The target is a flavin reductase like domain-containing protein from Bacillota.

Target sequence: MEFNTNIFDQYDKKWALLTAGDKSNFNTMTISWGGLGTIWNKPVATVYVRTSRYTHEFMDNNEYFTVSFYPEEYKKTLGVLGSKSGRDMDKMNESGLNPKEVEHGMTFAEAEVTLVCRKLMCQPLEPSNMNPDIAEQFYGKEAQHDMYIGEVVGII

Starting minibinder sequence: LKYTFEQALQILEKQGLYQVYLDFNDEVQHSEEHEDYSDDELRAVVHAKLNDYIERNEAKGLFKQ

Here is the predicted structure of the unmutated complex.
Amino acid sequence: MEFNTNIFDQYDKKWALLTAGDKSNFNTMTISWGGLGTIWNKPVATVYVRTSRYTHEFMDNNEYFTVSFYPEEYKKTLGVLGSKSGRDMDKMNESGLNPKEVEHGMTFAEAEVTLVCRKLMCQPLEPSNMNPDIAEQFYGKEAQHDMYIGEVVGII
Amino acid sequence: LKYTFEQALQILEKQGLYQVYLDFNDEVQHSEEHEDYSDDELRAVVHAKLNDYIERNEAKGLFKQ
């Protein structure tokens, strides 16, 4: 299946879910940043996760992750998922999204598109390598992001 | 605090910075420091972090008009 979209619109205006782990132990977080591209002759997805985020350890400990995109009417649901106080599957159940197993990982039945990604690279984003105002605005007191690049091996 | 929770979220969304809120919220909810906090206490911590972030950016002129 082909995936054609305005990726700037998908992330900035509709957001997405980043999910890592398997049926027995997975976590997801709402993301509004990311990219799609080509490197190493592979279609890739790029995601950014602060080292302080719970999902960060799932990203480090799993070979695969998924990025799922939702119809625009789900933006509020994705916002609620990110705002709930729960620290486990109860938080996901309260969102109303239904977990769904795919090859190599997890997504949600409500997703319009799920990218199944095999992790190829993790690179810390060093504030010393940024324009100073970007470094101050995003990393003045806040934890650093790690950038993950994954090969898109499935589009569901 | 200078901004209510709702005002802070509106400011961040207008600035394209809603992800900052999502990060703060996740960080607070999974912090050992706040492990025994109620939902209201967790929200209050996030509220304070949002105001601090917004005021720092305002003071440094980093917000778009």
């Amino acid at each position: 299946m082909e995936f054609n979209t305005n990726i700037f619109d998908q992330y900035d205006k509709k957001w997405a879910l980043l999910t890592a782990g398997d049926k027995s132990n997975f976590n997801t977080m709402t993301i509004s940043w990311g990219g799609l591209g080509t490197i190493w002759n592979k279609p890739v997805a790029t995601v950014y996760v602060r080292t302080s985020r719970y999902t960060h350890e799932f990203m480090d400990n799993n070979e695969y992750f998924t990025v799922s995109f939702y119809p625009e009417e789900y933006k509020k649901t994705l916002g609620v998922l990110g705002s709930k106080s729960g620290r486990d599957m109860d938080k996901m159940n309260e969102s109303g999204l239904n977990p769904k197993e795919v090859e190599h990982g997890m997504t949600f039945a409500e997703a319009e598109v799920t990218l199944v990604c095999r992790k190829l690279m993790c690179q810390p984003l060093e504030p010393s390598n940024m324009n100073p105002d970007i470094a101050e605005q995003f990393y003045g007191k806040e934890a650093q992001h790690d950038m993950y690049i994954g090969e898109v091996v499935g589009i569901i | 605090l200078k901004y209510t929770f709702e005002q802070a979220l509106q400011i961040l969304e207008k600035q394209g910075l809603y992800q900052v809120y999502l990060d703060f919220n996740d960080e607070v909810q999974h912090s050992e420091e706040h492990e025994d906090y109620s939902d209201d206490e967790l929200r209050a911590v996030v509220h304070a972090k949002l105001n601090d972030y917004i005021e720092r950016n305002e003071a440094k002129g980093l917000f778009k008009q």

All structures are computed, and every gain, loss or unchanged outcome is a prediction rather than a measurement.

## Trial 1

What happens when the binder takes Q19Y in helix 2 and Y53T in helix 3?

Result: Computed binding stays about the same. Q19 hydrogen-bonds to target T30 and S32, whereas Y19 lies against target M29 and I31 and bonds to the target's Y48 backbone. The shorter T53 loses a hydrogen bond to target Q137. These gains and losses may cancel.

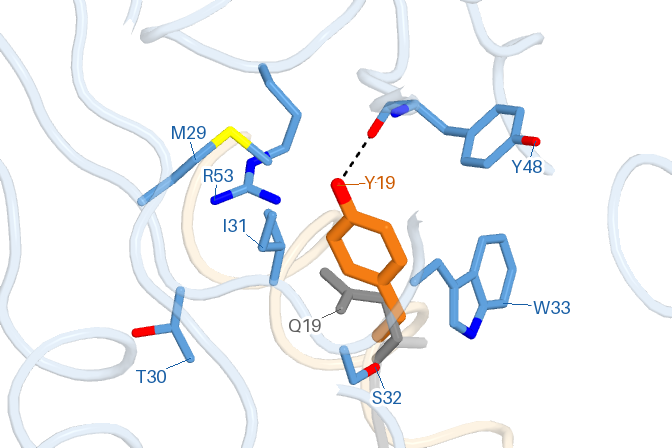
Q19Y near target T30, I31 and S32, with the old side chain gray, the new one orange and target residues blue. Only one of the repeated predictions is pictured each time, with dashes for its possible hydrogen bonds; the text counts only contacts that most of the models share.

## Trial 2

How does the binder respond to L17K in helix 2 and F63K in the terminal loop?

Result: It matches the parent sequence in silico. K17 rests on target F138 as leucine does, perhaps through its hydrocarbon stem. F63 only grazes target Q137, so little is lost when K63 finds no steady partner.

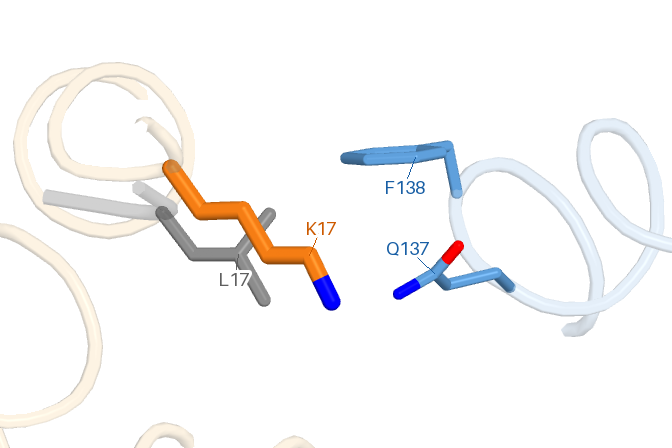
L17K beside target Q137 and F138.

## Trial 3

What follows from D26H in helix 2 with N57Q in helix 3?

Result: The pair is predicted to impair binding. D26 forms a salt bridge with target R53 and a hydrogen bond to the target's Y54 backbone, while N57 bonds to target Q137. The variant cannot be placed reliably, but losing the acid is a plausible cause.

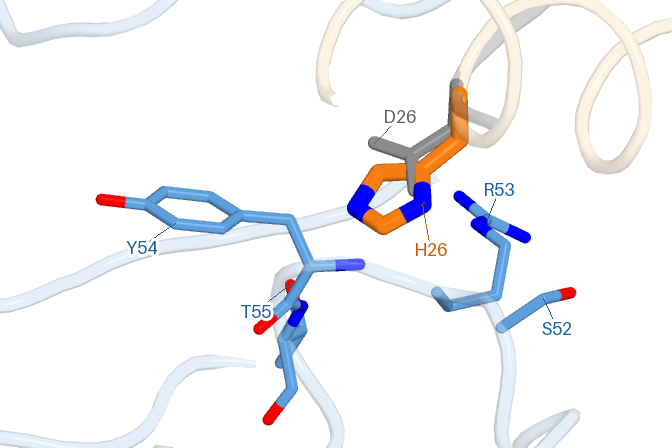
D26H overlaid on the parent pose, near target R53 and Y54.

## Trial 4

What is the effect of replacing two acids in helix 2, through D23T and E27H?

Result: Computed binding goes down. In the parent sequence, D23 pairs with target R50 and R53, and E27 touches target S52. The new contacts are uncertain, though neutral threonine cannot preserve those salt bridges.

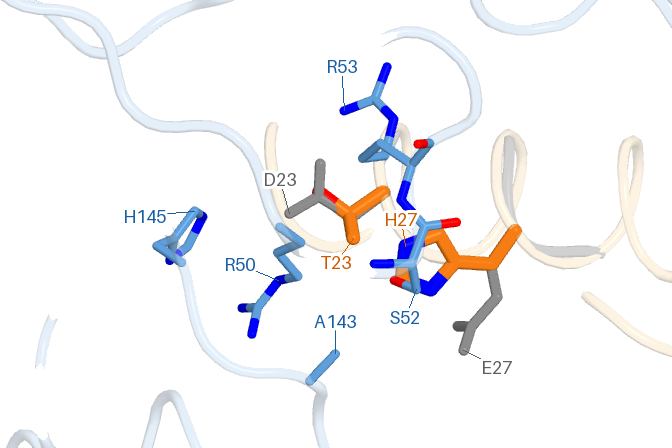
D23T and E27H superimposed on the parent pose, near target R50, S52 and R53.

## Trial 5

Does adding a hydroxyl through F24Y, in helix 2, make a difference?

Result: Predicted binding is essentially unchanged. F24 lies against target E142. Tyrosine retains the aromatic ring, but without a dependable model of the complex its contacts are unknown.

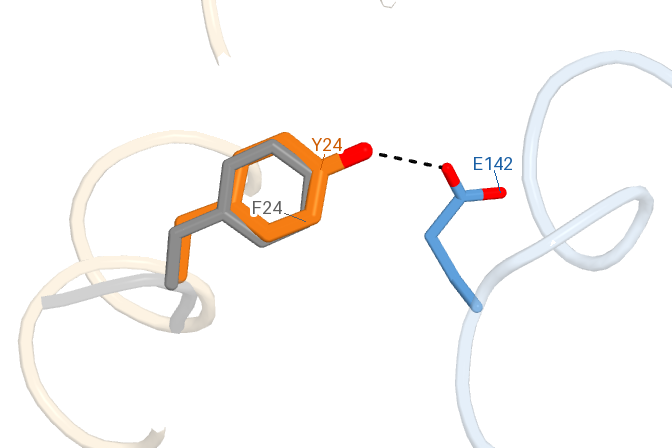
F24Y beside target E142.

## Trial 6

How do L22Y in helix 2 and Y53H in helix 3 fare together?

Result: The modelled interface holds level. Y22 keeps leucine's contacts with target T30 and G82 and adds target W15. H53 hydrogen-bonds to target E142, replacing tyrosine's bond to target Q137. Both sites appear to accommodate these rings, at least in combination.

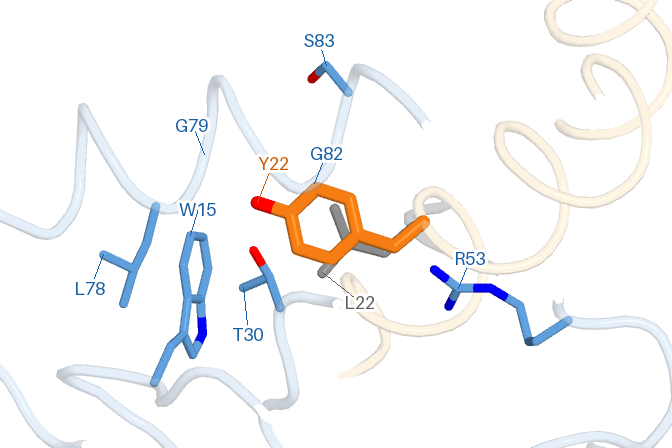
L22Y among target W15, T30 and G82.

## Trial 7

What comes of E27Y in helix 2 with F63H in the terminal loop?

Result: The variant underperforms in silico. E27 contacts target S52, and F63 just brushes target Q137. With no trustworthy placement for the variant, these modest contacts do not explain the decline.

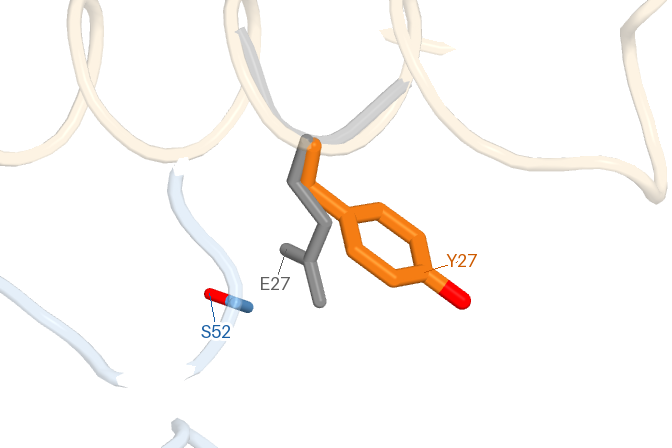
E27Y laid onto the parent pose, beside target S52.

## Trial 8

What do Q19M in helix 2 and R56Q in helix 3 do?

Result: They are predicted to boost binding greatly, and both enter the parent sequence. M19 trades glutamine's hydrogen bonds for packing against target W15, T30, I31 and S32, suggesting that a flexible, nonpolar side chain suits this patch. Q56 removes a positive charge near target K141 but gives up the salt bridge to target E142. Neither mutation is tested alone.

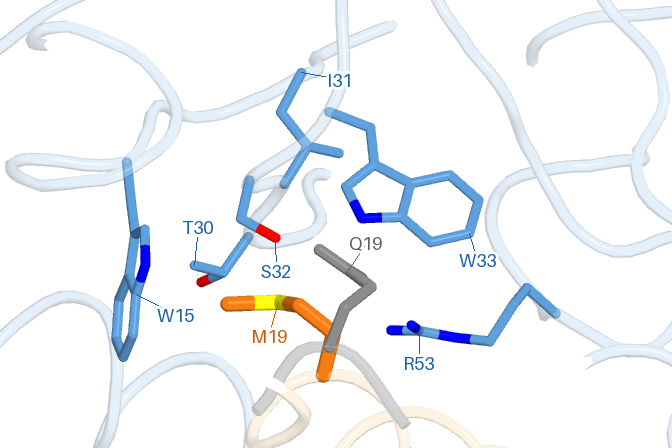
Q19M among target W15, T30, I31 and S32.

## Trial 9

How does swapping an amide for an acid, Q29E in helix 2, affect the design?

Result: Computed binding goes up, and the mutation is kept. Q29 touches target S85 and bonds to its backbone. E29 still touches it, but hydrogen-bonds to the backbone of target G86 and R87. A carboxylate probably suits this loop's backbone NH groups and the nearby arginine.

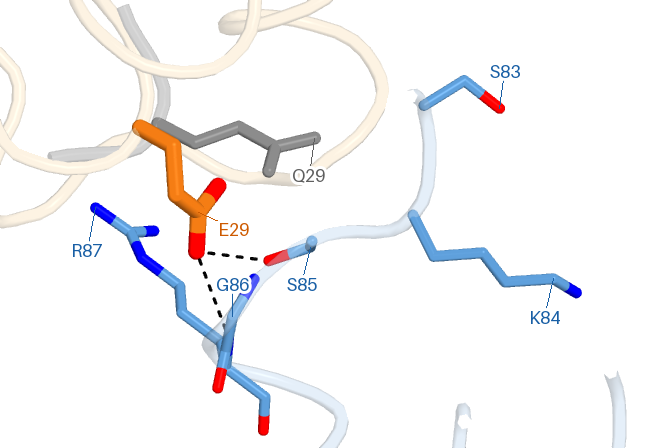
Q29E beside target S85, G86 and R87.

## Trial 10

What happens with D26E and H30N, both in helix 2?

Result: The modelled interface deteriorates sharply. E26 retains aspartate's links to target R53 and Y54, but N30 loses histidine's packing against the latter. Binder D23, E27 and E29 also lose contacts. The missing ring, a shift caused by the longer acid, or both could be responsible.

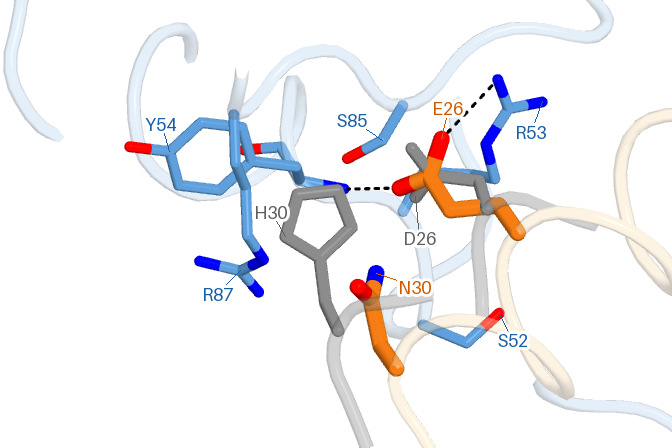
D26E and H30N near target R53, Y54 and R87.

## Trial 11

How does Y21L in helix 2 combine with Q56D in helix 3?

Result: The combination is predicted to diminish binding greatly. L21 touches target S83, as tyrosine does. Where Q56 skims target K141, D56 forms a salt bridge with it, but also approaches the acidic target E136. That repulsion may contribute, as may the loss of D23's packing against target R50 and N57's bond to target Q137.

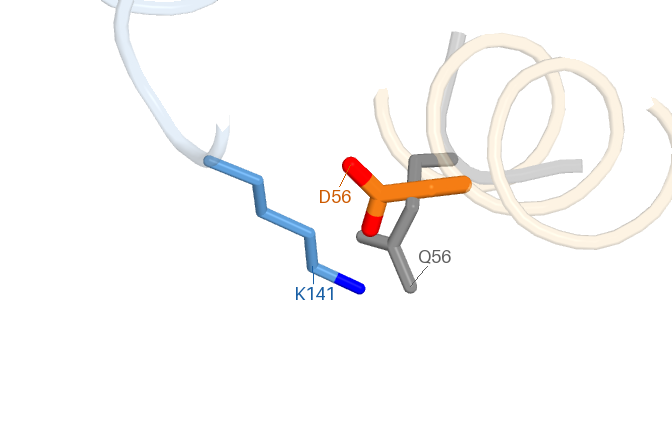
Q56D beside target K141.

## Trial 12

What is the outcome of Y53Q in helix 3 with F63L in the terminal loop?

Result: Computed binding goes down steeply. Y53 lies against target Q137 and E142 and bonds to the former's backbone, while F63 is peripheral. The variant's binding geometry is unresolved. Ring loss alone is an incomplete explanation, since trial 1 tolerates T53 alongside Q19Y.

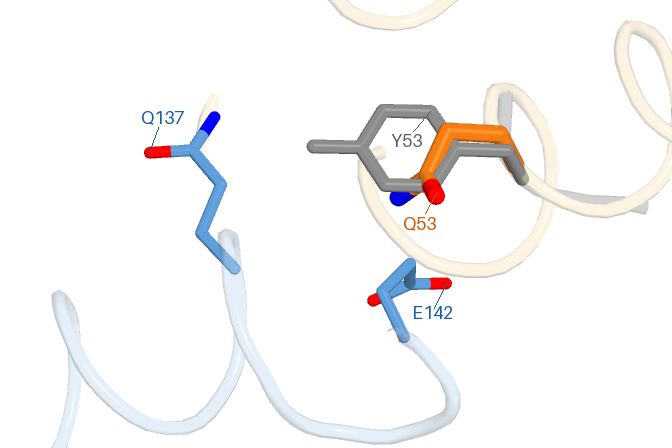
Y53Q overlaid on the parent pose, near target Q137 and E142.

## Trial 13

What do E35K, in the loop after helix 2, and Q56R in helix 3 bring?

Result: The variant outperforms the parent sequence in silico and replaces it. E35 hardly reaches target R87, whereas K35 makes a backbone hydrogen bond with it. Restoring R56 recovers the salt bridge to target E142, despite the like charge of target K141 nearby. Either change could account for the gain.

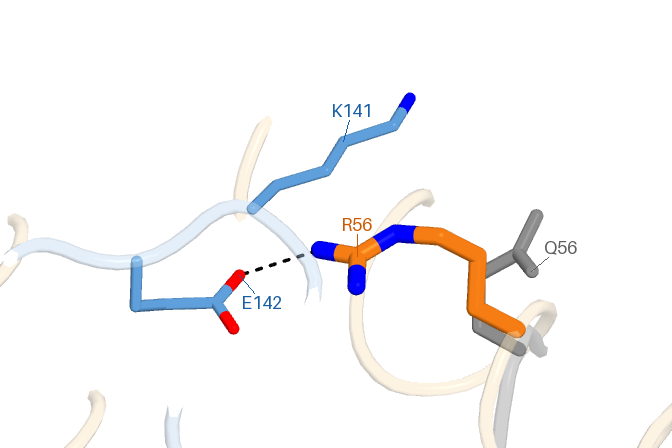
Q56R beside target K141 and E142.

## Trial 14

How does helix 2 take to two rings, D26W and E29H?

Result: These mutations are predicted to impair binding severely. W26 lies against target R53 and Y54 without aspartate's salt bridge or hydrogen bond. H29 still touches target S85 but loses the bond to the target's G86 backbone. Bulk seems a poor substitute for these polar interactions.

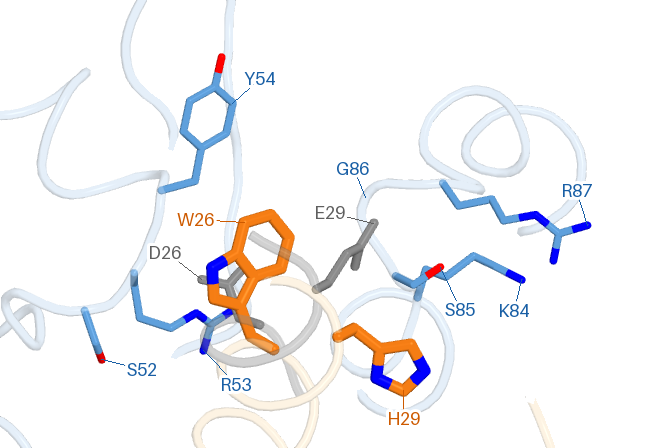
D26W and E29H near target R53, Y54, S85 and G86.

## Trial 15

What results from E27N in helix 2 and D39W in helix 3?

Result: The modelled interface deteriorates. N27 hydrogen-bonds to target S52, which glutamate simply touches, and W39 rests against target S85, which aspartate scarcely meets. These apparent gains leave the decline unexplained, although removing two acids might weaken attraction to nearby target arginines.

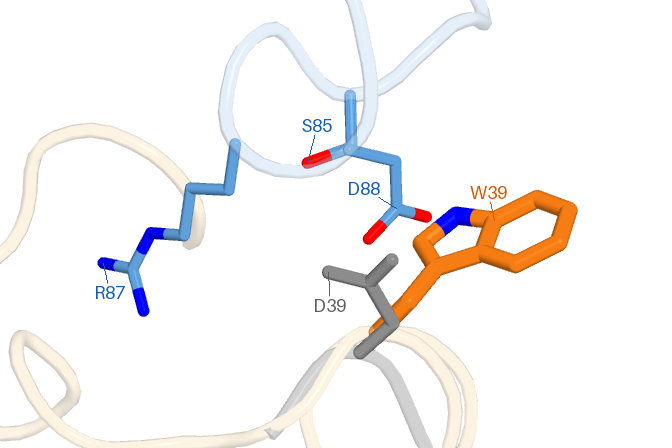
D39W near target S85, R87 and D88.

## Trial 16

How do M19L and D23R, both in helix 2, compare with the parent sequence?

Result: The pair underperforms by a wide margin in silico. L19 contacts the same target residues as methionine. R23 gains a salt bridge to target E142, but loses those to target R50 and R53 and puts a positive charge beside the former. Charge reversal is the likelier cause, though it is not isolated.

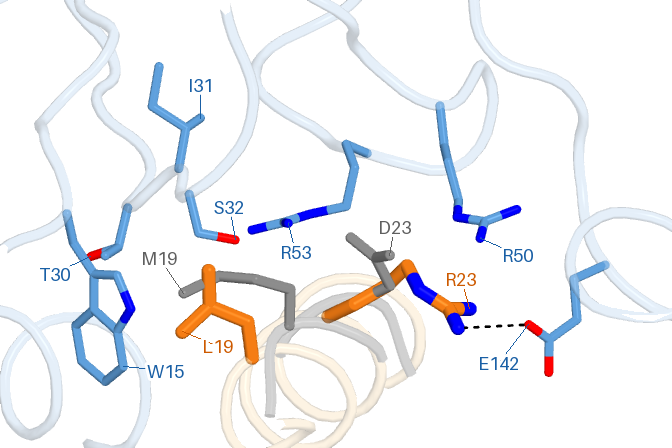
M19L and D23R near target W15, R50, R53 and E142.

## What the target favors

The best design comes from trial 13. It carries Q19M, Q29E and E35K, and is predicted to bind far better than the start.

Final sequence: LKYTFEQALQILEKQGLYMVYLDFNDEVEHSEEHKDYSDDELRAVVHAKLNDYIERNEAKGLFKQ

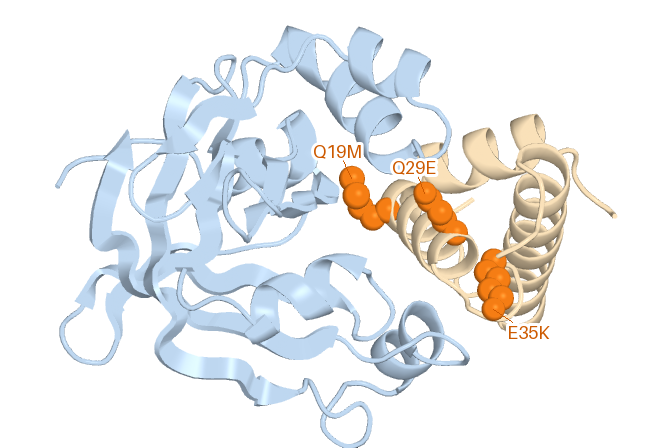
The final complex, with the target pale blue, the binder pale orange and side chains that differ from the start as orange spheres.

Binder helix 2 carries most of the modelled interface. The predictions favor methionine at 19 against target W15 and T30 to S32, with L22 packing alongside. They favor aspartates at 23 and 26 facing the target's R50 and R53 patch, glutamate at 29 for the backbone around target G86, and histidine at 30 against target Y54. Of these, only the preference at 29 rests on a mutation tested alone.

Beyond that helix, the binder loop holding K35 and Y37 makes backbone hydrogen bonds with target R87. In helix 3, the favored arrangement pairs D52 with target K141 and R56 with target E142, while Y53 bonds to the target's Q137 backbone.

The predictions disfavor variants that remove the acids of helix 2, reverse the charge at 23, enlarge residue 26, or carry Q53 or D56, although each of these is tested with a second mutation. An added contact or salt bridge does not by itself ensure better computed binding.